Target, the gamma 3b non-catalytic subunit of AMP-activated protein kinase: MIPKPRFLQRRINEVAIGTFREIATVQESASVYDALTMFVERRVSALPVVDDKGKVVALYSRFDVINLAAQKNYNNLNMTMREAVSSRACCMEGVLKCYPHETLETVIDRIAKAEVHRLVLVDRDDVVRGIVSLSDLLQALVLTPAGIDALENTSE

Starting minibinder: DLIELFNLAKEGEKLEKEIIYLLHAAKYYKYFSPKEKKEFYKKMSSLARKYLKVDDKIFDKLKELQ

In silico complex, binder last:
């Protein structure tokens, strides 16, 4: 058996990879224009769509809004999130979740196998607790000084 | 206008696929020689910078839809 790198065994909640505070979400009743405003103001690439209890029901990305706008029907921007999510003809990105106790290896594998660009971090009730994106992984693994080696050499 | 934004989004997707491929290769990081580790970080860093640059342009262009 070939030993795996230690950084892959670190839990998401232990390495602070992802966005866990002031998480940008949108309600099912919010408009596409509200989502666009949130993308611009919060500079996020995807928004969990949540119900009135904060449970994730969908994920709406800036590519979804770009693709909708490209149809040259600006009345589409008044659609609710519920309507916009339901009417997506070519959405390849579904709502994939992760949990705080899961390892970085599991998260990377899930992203790669599903060919998605982020996972929604949820608790046991599917309430949104964060987002783990490719940008978060790149920041932690590559753009931070020491990167993978820092994660491998934890805590002496 | 919208065509430029759409083309930027497609460029971003292409870079994301390359990054995902390299993240898969990270499973084998412990078998890399010191030289291979340096080359891996260099390639990943280059892709990351290109991706984040495209990402910034997309956000700037999204403001124009408002």
């Amino acid at each position: 058996m070939i030993p795996k790198p230690r950084f892959l065994q670190r839990r998401i909640n232990e390495v602070a990879i992802g966005t866990f505070r002031e998480i940008a979400t949108v309600q099912e009743s919010a408009s596409v224009y509200d989502a666009l405003t949130m993308f611009v103001e919060r500079r996020v690439s995807a928004l969990p769509v949540v119900d009135d209890k904060g449970k994730v029901v969908a994920l709406y990305s800036r590519f979804d809004v770009i693709n909708l706008a490209a149809q040259k029907n600006y009345n589409n921007l008044n659609m609710t999130m519920r309507e916009a999510v339901s009417s997506r003809a070519c959405c390849m990105e579904g709502v994939l979740k992760c949990y705080p106790h899961e390892t970085l290896e599991t998260v990377i594998d899930r992203i790669a196998k599903a060919e998605v660009h982020r996972l929604v971090l949820v608790d046991r009730d599917d309430v949104v607790r964060g987002i783990v994106s490719l940008s978060d992984l790149l920041q932690a693994l590559v753009l931070t000084p020491a990167g993978i080696d820092a994660l491998e050499n934890t805590s002496e | 206008d919208l065509i430029e934004l759409f083309n930027l989004a497609k460029e971003g997707e292409k870079l994301e696929k390359e990054i995902i491929y390299l993240l898969h290769a990270a499973k084998y990081y412990k078998y890399f020689s010191p030289k291979e580790k340096k080359e891996f970080y260099k390639k990943m860093s280059s892709l990351a910078r290109k991706y984040l640059k495209v990402d910034d342009k997309i956000f700037d262009k999204l403001k124009e839809l408002q």

All structures and effects on binding described here were computational predictions, and none was measured.

## Candidate 1

L23F with K30F, both in the binder's first helix, came out behind the starting design in the prediction. Binder L23 had rested against target L137, and binder K30 against target P3. The variant could not be placed reliably, so its contacts gave no explanation.

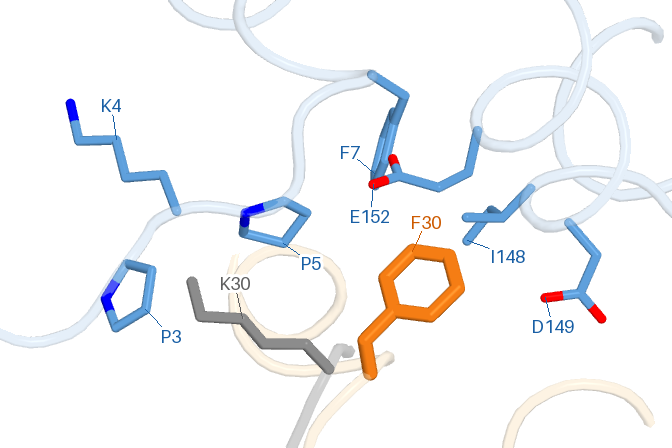
K30F near target P3, K4 and P5, with the old side chain in gray, the new one in orange and target residues in blue. Throughout, dashed lines are the polar contacts of just the one model drawn; the text follows the consensus of the predictions, so the two can differ.

## Candidate 2

K30N with F59Q gave a large predicted gain. Binder N30 hydrogen-bonded to the backbone of target P3 and met P5. In the second helix, F59 had lain against target F39, R43, V44 and R62, whereas Q59 hydrogen-bonded to R62 and the F39 backbone. Neutral amides may have suited both sites by satisfying exposed polar groups, although their contributions were not separated. This became the parent sequence, the basis for further substitutions.

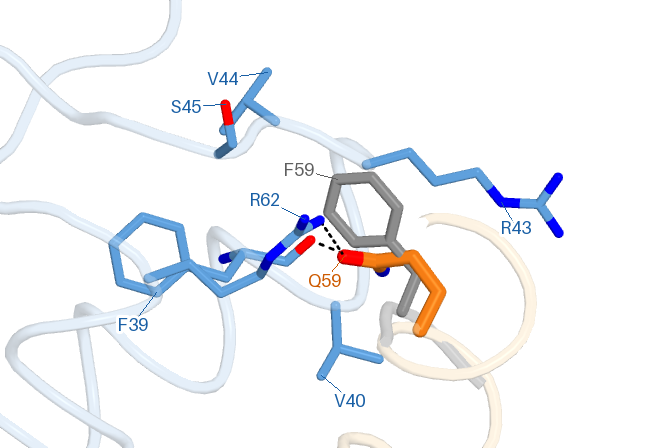
F59Q among target F39, R43, V44 and R62.

## Candidate 3

A9V, E13L and E16D together scored below the parent sequence in the prediction. Binder V9 still met target F63, L13 shifted from F63 to H117, and D16 kept its hydrogen bond to H117. Binder F40 and Y41 lost contacts with target I148, but others formed, leaving the cause unclear.

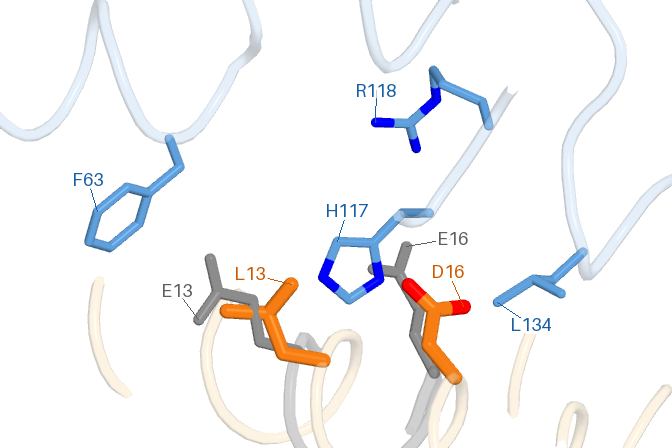
E16D and E13L near target F63, H117, R118 and L134.

## Candidate 4

S45V with Q59N was computed to be roughly neutral. Binder V45 made fuller contact with target V142 than serine had. The shorter N59 lay against target R43 and lost the hydrogen bonds to F39 and R62. Either those bonds were dispensable or the added nonpolar contact offset them. The parent sequence was retained.

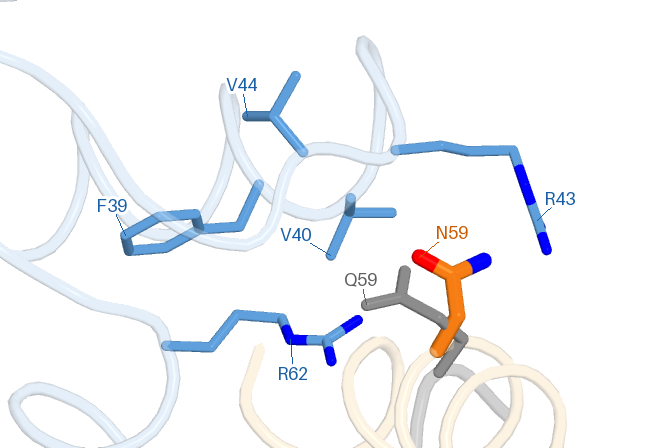
Q59N beside target F39, R43 and R62.

## Candidate 5

N30V with Q59E produced a large predicted loss, and no dependable binding arrangement emerged. Both amides that had hydrogen-bonded to the backbone of target P3 and F39 were gone. Neither valine nor glutamate normally donates a side-chain hydrogen bond, which may have mattered despite the nearby positive charge of target R62.

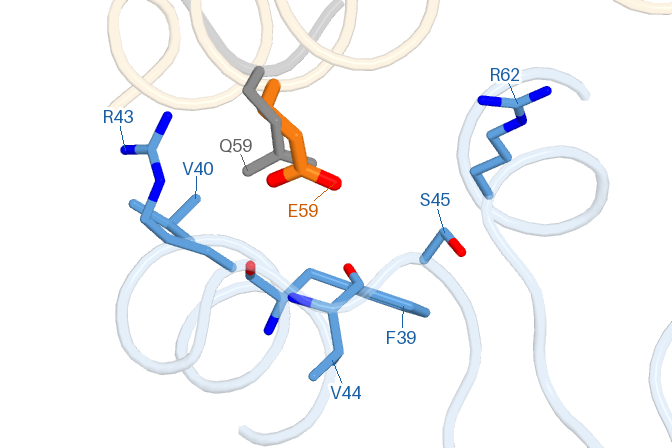
Q59E near target F39, R43 and R62.

## Candidate 6

L23M, F40S and D55N came out far behind in the prediction. In the parent sequence, binder L23 grazed target I108, L134, L137 and L141, F40 covered I148, and D55 formed a salt bridge with R62. The variant's placement was too uncertain to show which change mattered, though serine removed considerable nonpolar surface.

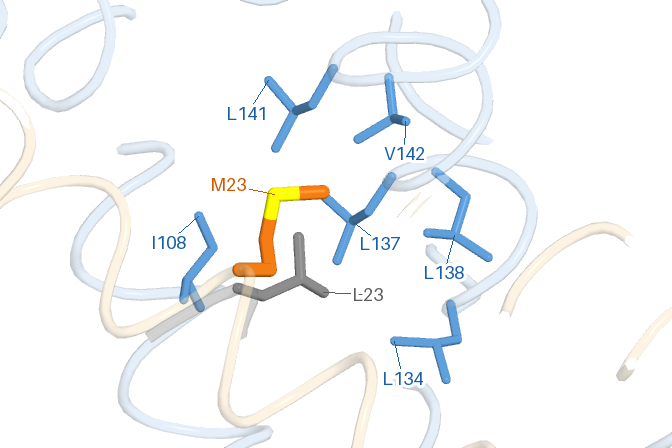
L23M near target I108, L134, L137 and L141, with the variant superimposed on the earlier design's pose.

## Candidate 7

The combination of E13L, N30Y and S46N was computed to be unfavorable. Binder L13 met target H117 as well as F63, and position 46 remained uninvolved. Binder Y30 touched target P3 without the backbone hydrogen bond, while neighboring Y29 lost I148 and D149. The larger ring plausibly disturbed this end of the interface, although leucine at 13 had also accompanied an earlier loss.

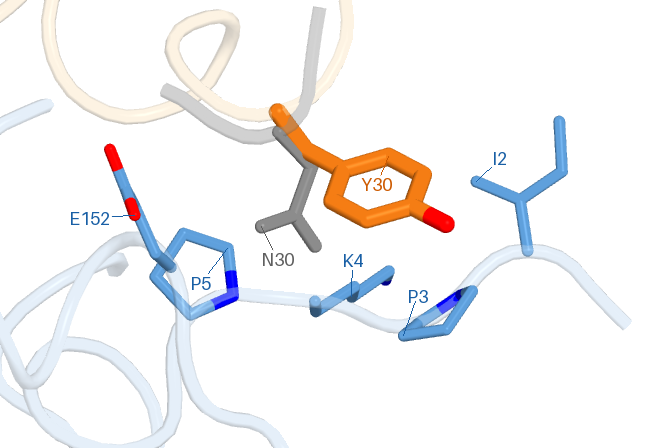
N30Y beside target I2, P3, K4 and P5.

## Candidate 8

Y41K with A48L, both in the second helix, scored above the parent sequence in the prediction. Binder Y41 had touched target V142 and hydrogen-bonded to the I148 backbone, whereas K41 lay along I148 and formed a salt bridge with E152. Binder L48 kept alanine's contacts with target L138 and L143 and also reached Q139 and V142. Fuller nonpolar packing and the charge pair could each have helped. Both substitutions were carried forward.

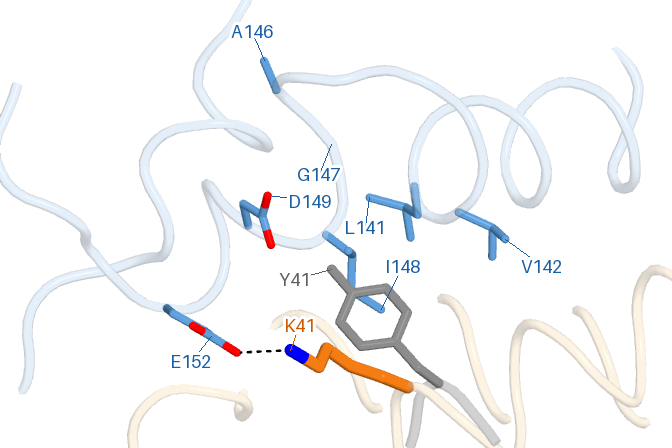
Y41K near target V142, I148 and E152.

## Candidate 9

A predicted loss followed E13R with L62A. Binder R13 kept target F63 and added H117. Binder L62 had nestled among target L36, F39, V40, R62 and I66, but alanine only brushed V40, and the Q59 hydrogen bond to target R62 disappeared. Emptying this largely hydrophobic site was the likelier cause.

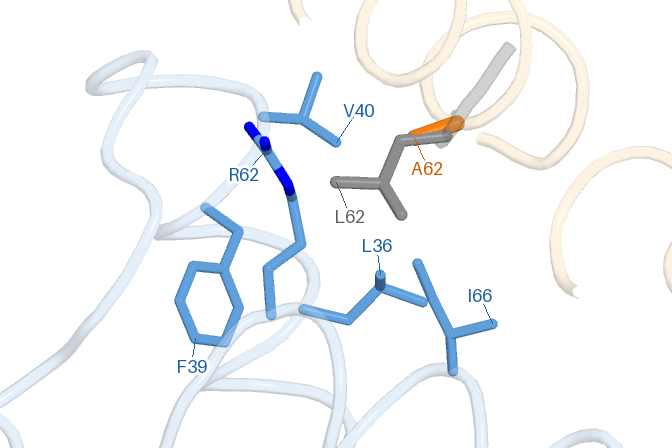
L62A among target L36, F39, V40, R62 and I66.

## Candidate 10

D55V with L65E was computed to be strongly unfavorable. Binder V55 touched target R62 but could not pair with its charge. Binder E65 made no lasting contact where leucine had met target L36 and A69, and binder L2 and F6 lost contacts too. A carboxylate probably suited this nonpolar patch poorly, and removing the polar partner of target R62 may have added to the cost.

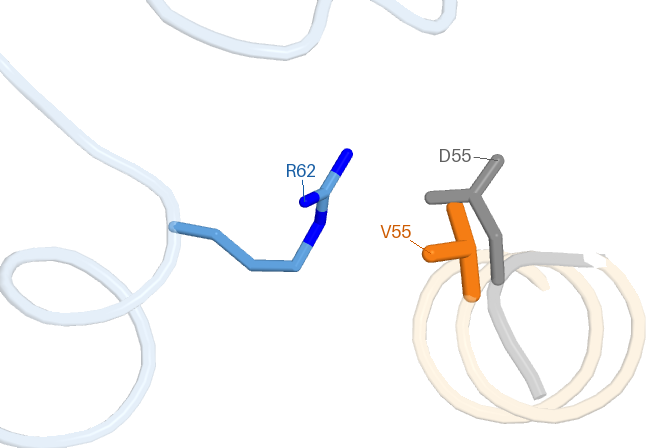
D55V beside target R62.

## Candidate 11

F6L, K27R and L65M together fell behind in the prediction. Binder R27 kept the salt bridge to target D109 and added one to E105, but approached the positively charged K4. Binder L6 no longer reached target F63, M65 only skimmed L36 and A69, and binder L62 lost F39 and I66. Looser hydrophobic packing may have outweighed the added charge pair.

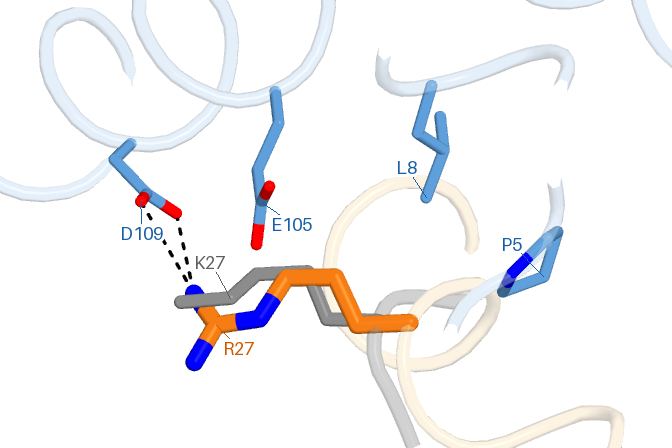
K27R near target L8, E105 and D109.

## Candidate 12

L23Y, D56R and L62S scored far below the parent sequence in the prediction, with no credible pose. Tyrosine added bulk where binder L23 had met target I108 and L137, arginine introduced like charge near target R43, and serine replaced the well-enclosed binder L62. Any of these could have hurt.

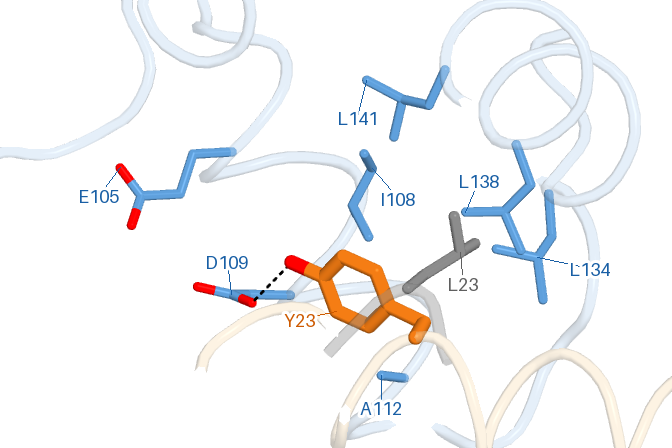
L23Y near target I108, L134, L138 and L141.

## Candidate 13

F6Y, I20M and S45I came out ahead in the prediction. Binder Y6 kept target F63 and I66 but lost N67, and M20 met target I111, A112 and L134 as isoleucine had. Binder S45 had only grazed target V142, whereas I45 reached I148, and binder F40 gained L151. Broader hydrophobic coverage offered a plausible explanation, though no substitution was isolated. All three entered the parent sequence.

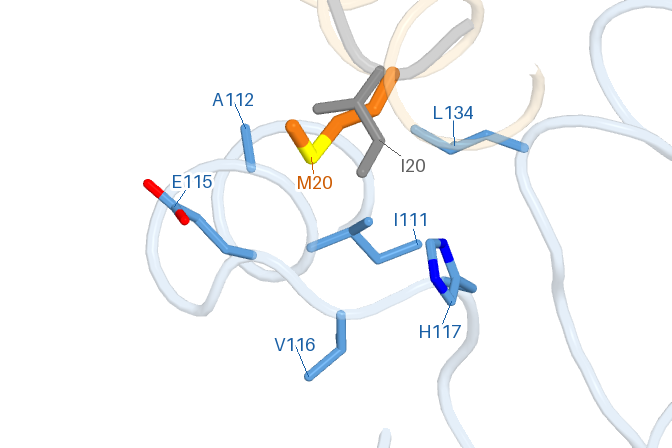
I20M among target I111, A112 and L134.

## Candidate 14

E13R with Y31E left predicted binding essentially unchanged, and neither was kept. Binder R13 preserved the contact with target F63 and the hydrogen bond to H117, while E31 met target I2 as tyrosine had. Position 13 appeared to accept either charge, which pointed further to L62A as the liability in candidate 9.

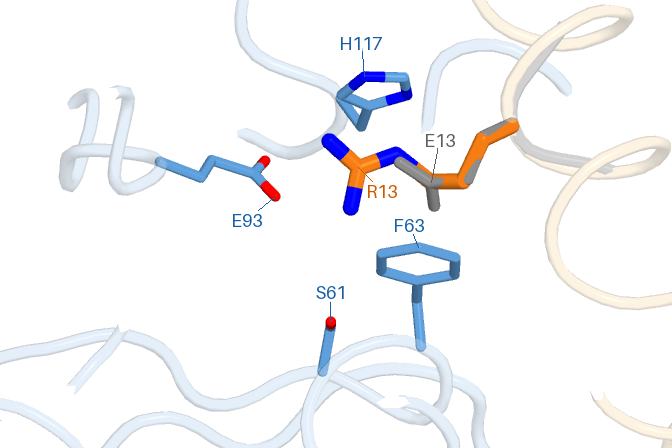
E13R beside target F63 and H117.

## Candidate 15

E16P with Y51F was computed to be unfavorable. Binder E16 had hydrogen-bonded to target H117 and formed a salt bridge with R118, and proline engaged neither. Binder position 51 shifted from target S135 to L138. The lost polar contacts, along with proline's tendency to distort a helix, were the likelier explanation.

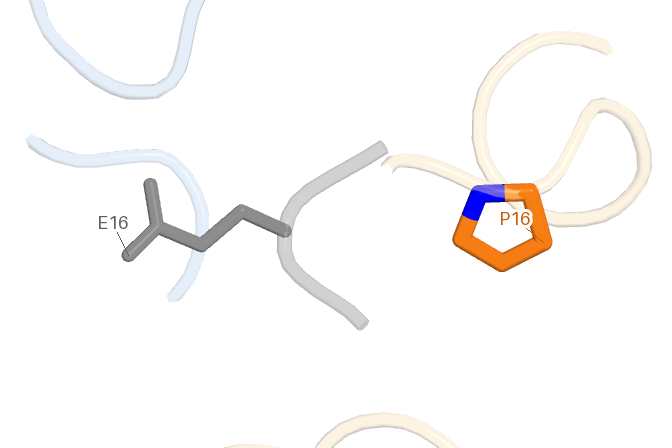
E16P, with the old binder superimposed on the new pose and no target residue close enough to draw.

## Candidate 16

Y21K with A26K scored level with the parent sequence in the prediction and was not adopted. Binder position 21 stayed out of the interface. Binder K26 reached beyond alanine's slight contacts to meet target I108 and form salt bridges with E105 and D109. However, binder H24 and K27 lost their bonds to D109, suggesting an exchange of partners with little net benefit.

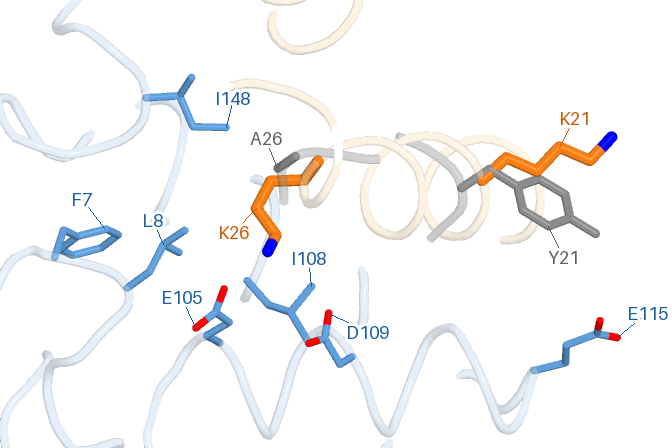
A26K and Y21K, with target E105, I108 and D109 among the residues shown.

## Candidate 17

Y6F with D55N made little predicted difference, so the parent sequence stood. Binder F6 kept target F63 and I66 and regained N67, while N55 replaced the salt bridge to target R62 with a hydrogen bond. Neither the hydroxyl at 6 nor the charge at 55 seemed essential, making D55N a less likely cause of the loss in candidate 6.

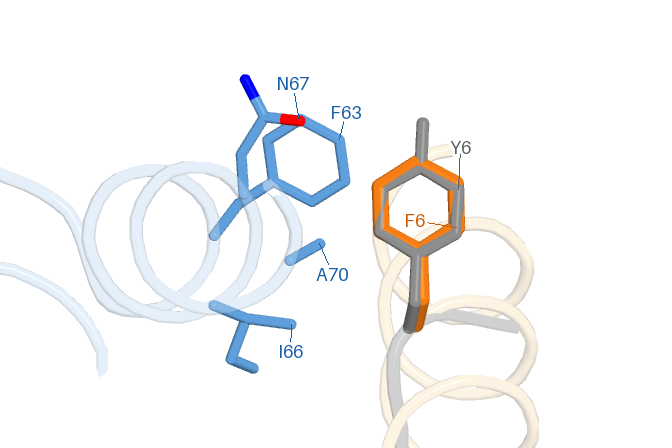
Y6F near target F63, I66 and N67.

## Candidate 18

K37Y with Q66V resulted in a predicted loss. Binder Y37 gave up the salt bridge to target E152, instead contacting I148, L151 and E152 and hydrogen-bonding to the I148 backbone. At the binder's C-terminus, V66 met target L36 and V40 but lost Y33 and the hydrogen bond to T37. Binder H24 and Y29 also lost hydrogen bonds. The new contacts apparently did not compensate.

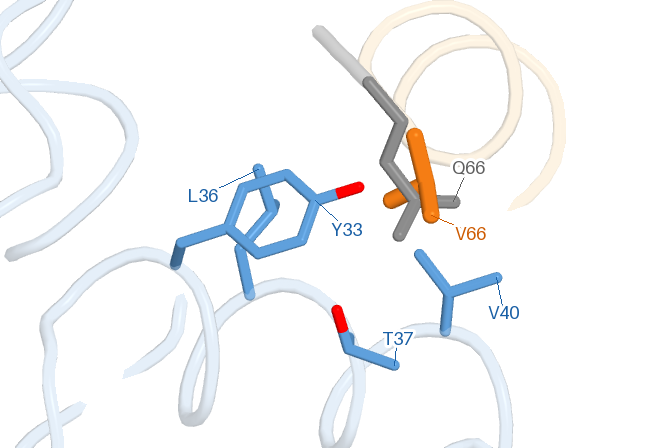
Q66V near target Y33, L36, T37 and V40.

## Candidate 19

H24Q, Y31E and K41Y came out about even in the prediction and were not kept. Binder Q24 retained target A112 but lost I108 and D109, and E31 left I2. Binder Y41 still met target I148, without the salt bridge to E152. These contacts seemed dispensable, hinting that A48L had mattered more than Y41K in candidate 8.

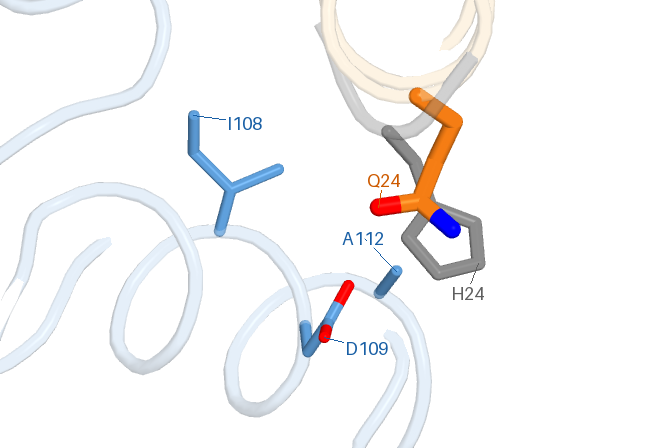
H24Q beside target I108, D109 and A112.

## Final design

Candidate 13 was the best overall, carrying F6Y, I20M, K30N, Y41K, S45I, A48L and F59Q. It came out far ahead of the starting design in the prediction, with a confidently modelled interface.

Final sequence: DLIELYNLAKEGEKLEKEIMYLLHAAKYYNYFSPKEKKEFKKKMISLLRKYLKVDDKIQDKLKELQ

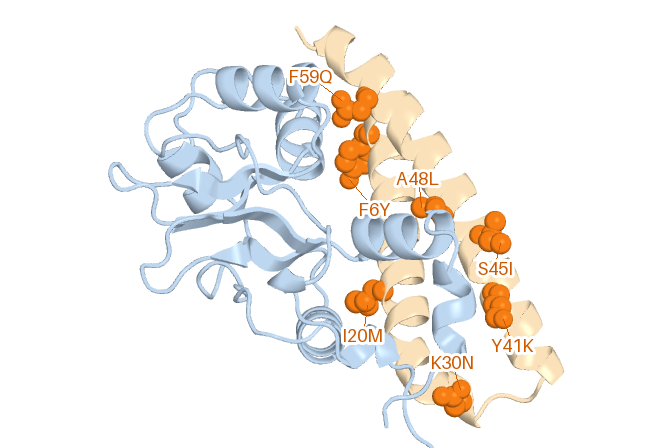
The final complex, with the target in pale blue, the binder in pale orange and side chains that differ from the start as orange spheres.

The predictions favored hydrophobic coverage of two target regions, although the substitutions were always assessed in groups. Target L36, F39, V40, F63, I66 and A69 were best served by leucines at binder 62 and 65 and an aromatic ring at 6. The surface running from target I111 and L134 to L151 suited nonpolar side chains at binder 19, 20, 23, 40, 44, 45 and 48.

Around these regions, the predictions favored neutral amides at binder 30 and 59, near the backbone of target P3 and F39. They also favored retaining binder E16 by target H117 and R118, K27 by D109, K37 by E152, Q66 by T37, and aspartate or asparagine at 55 by R62. Binder positions 13, 21, 24, 31 and 41 appeared more tolerant, and extra salt bridges did not reliably help. The changes to avoid, as far as the predictions showed, were shrinking L62, placing a charge at 65, putting proline at 16, and replacing L23 or installing a hydrophobic side chain at 30.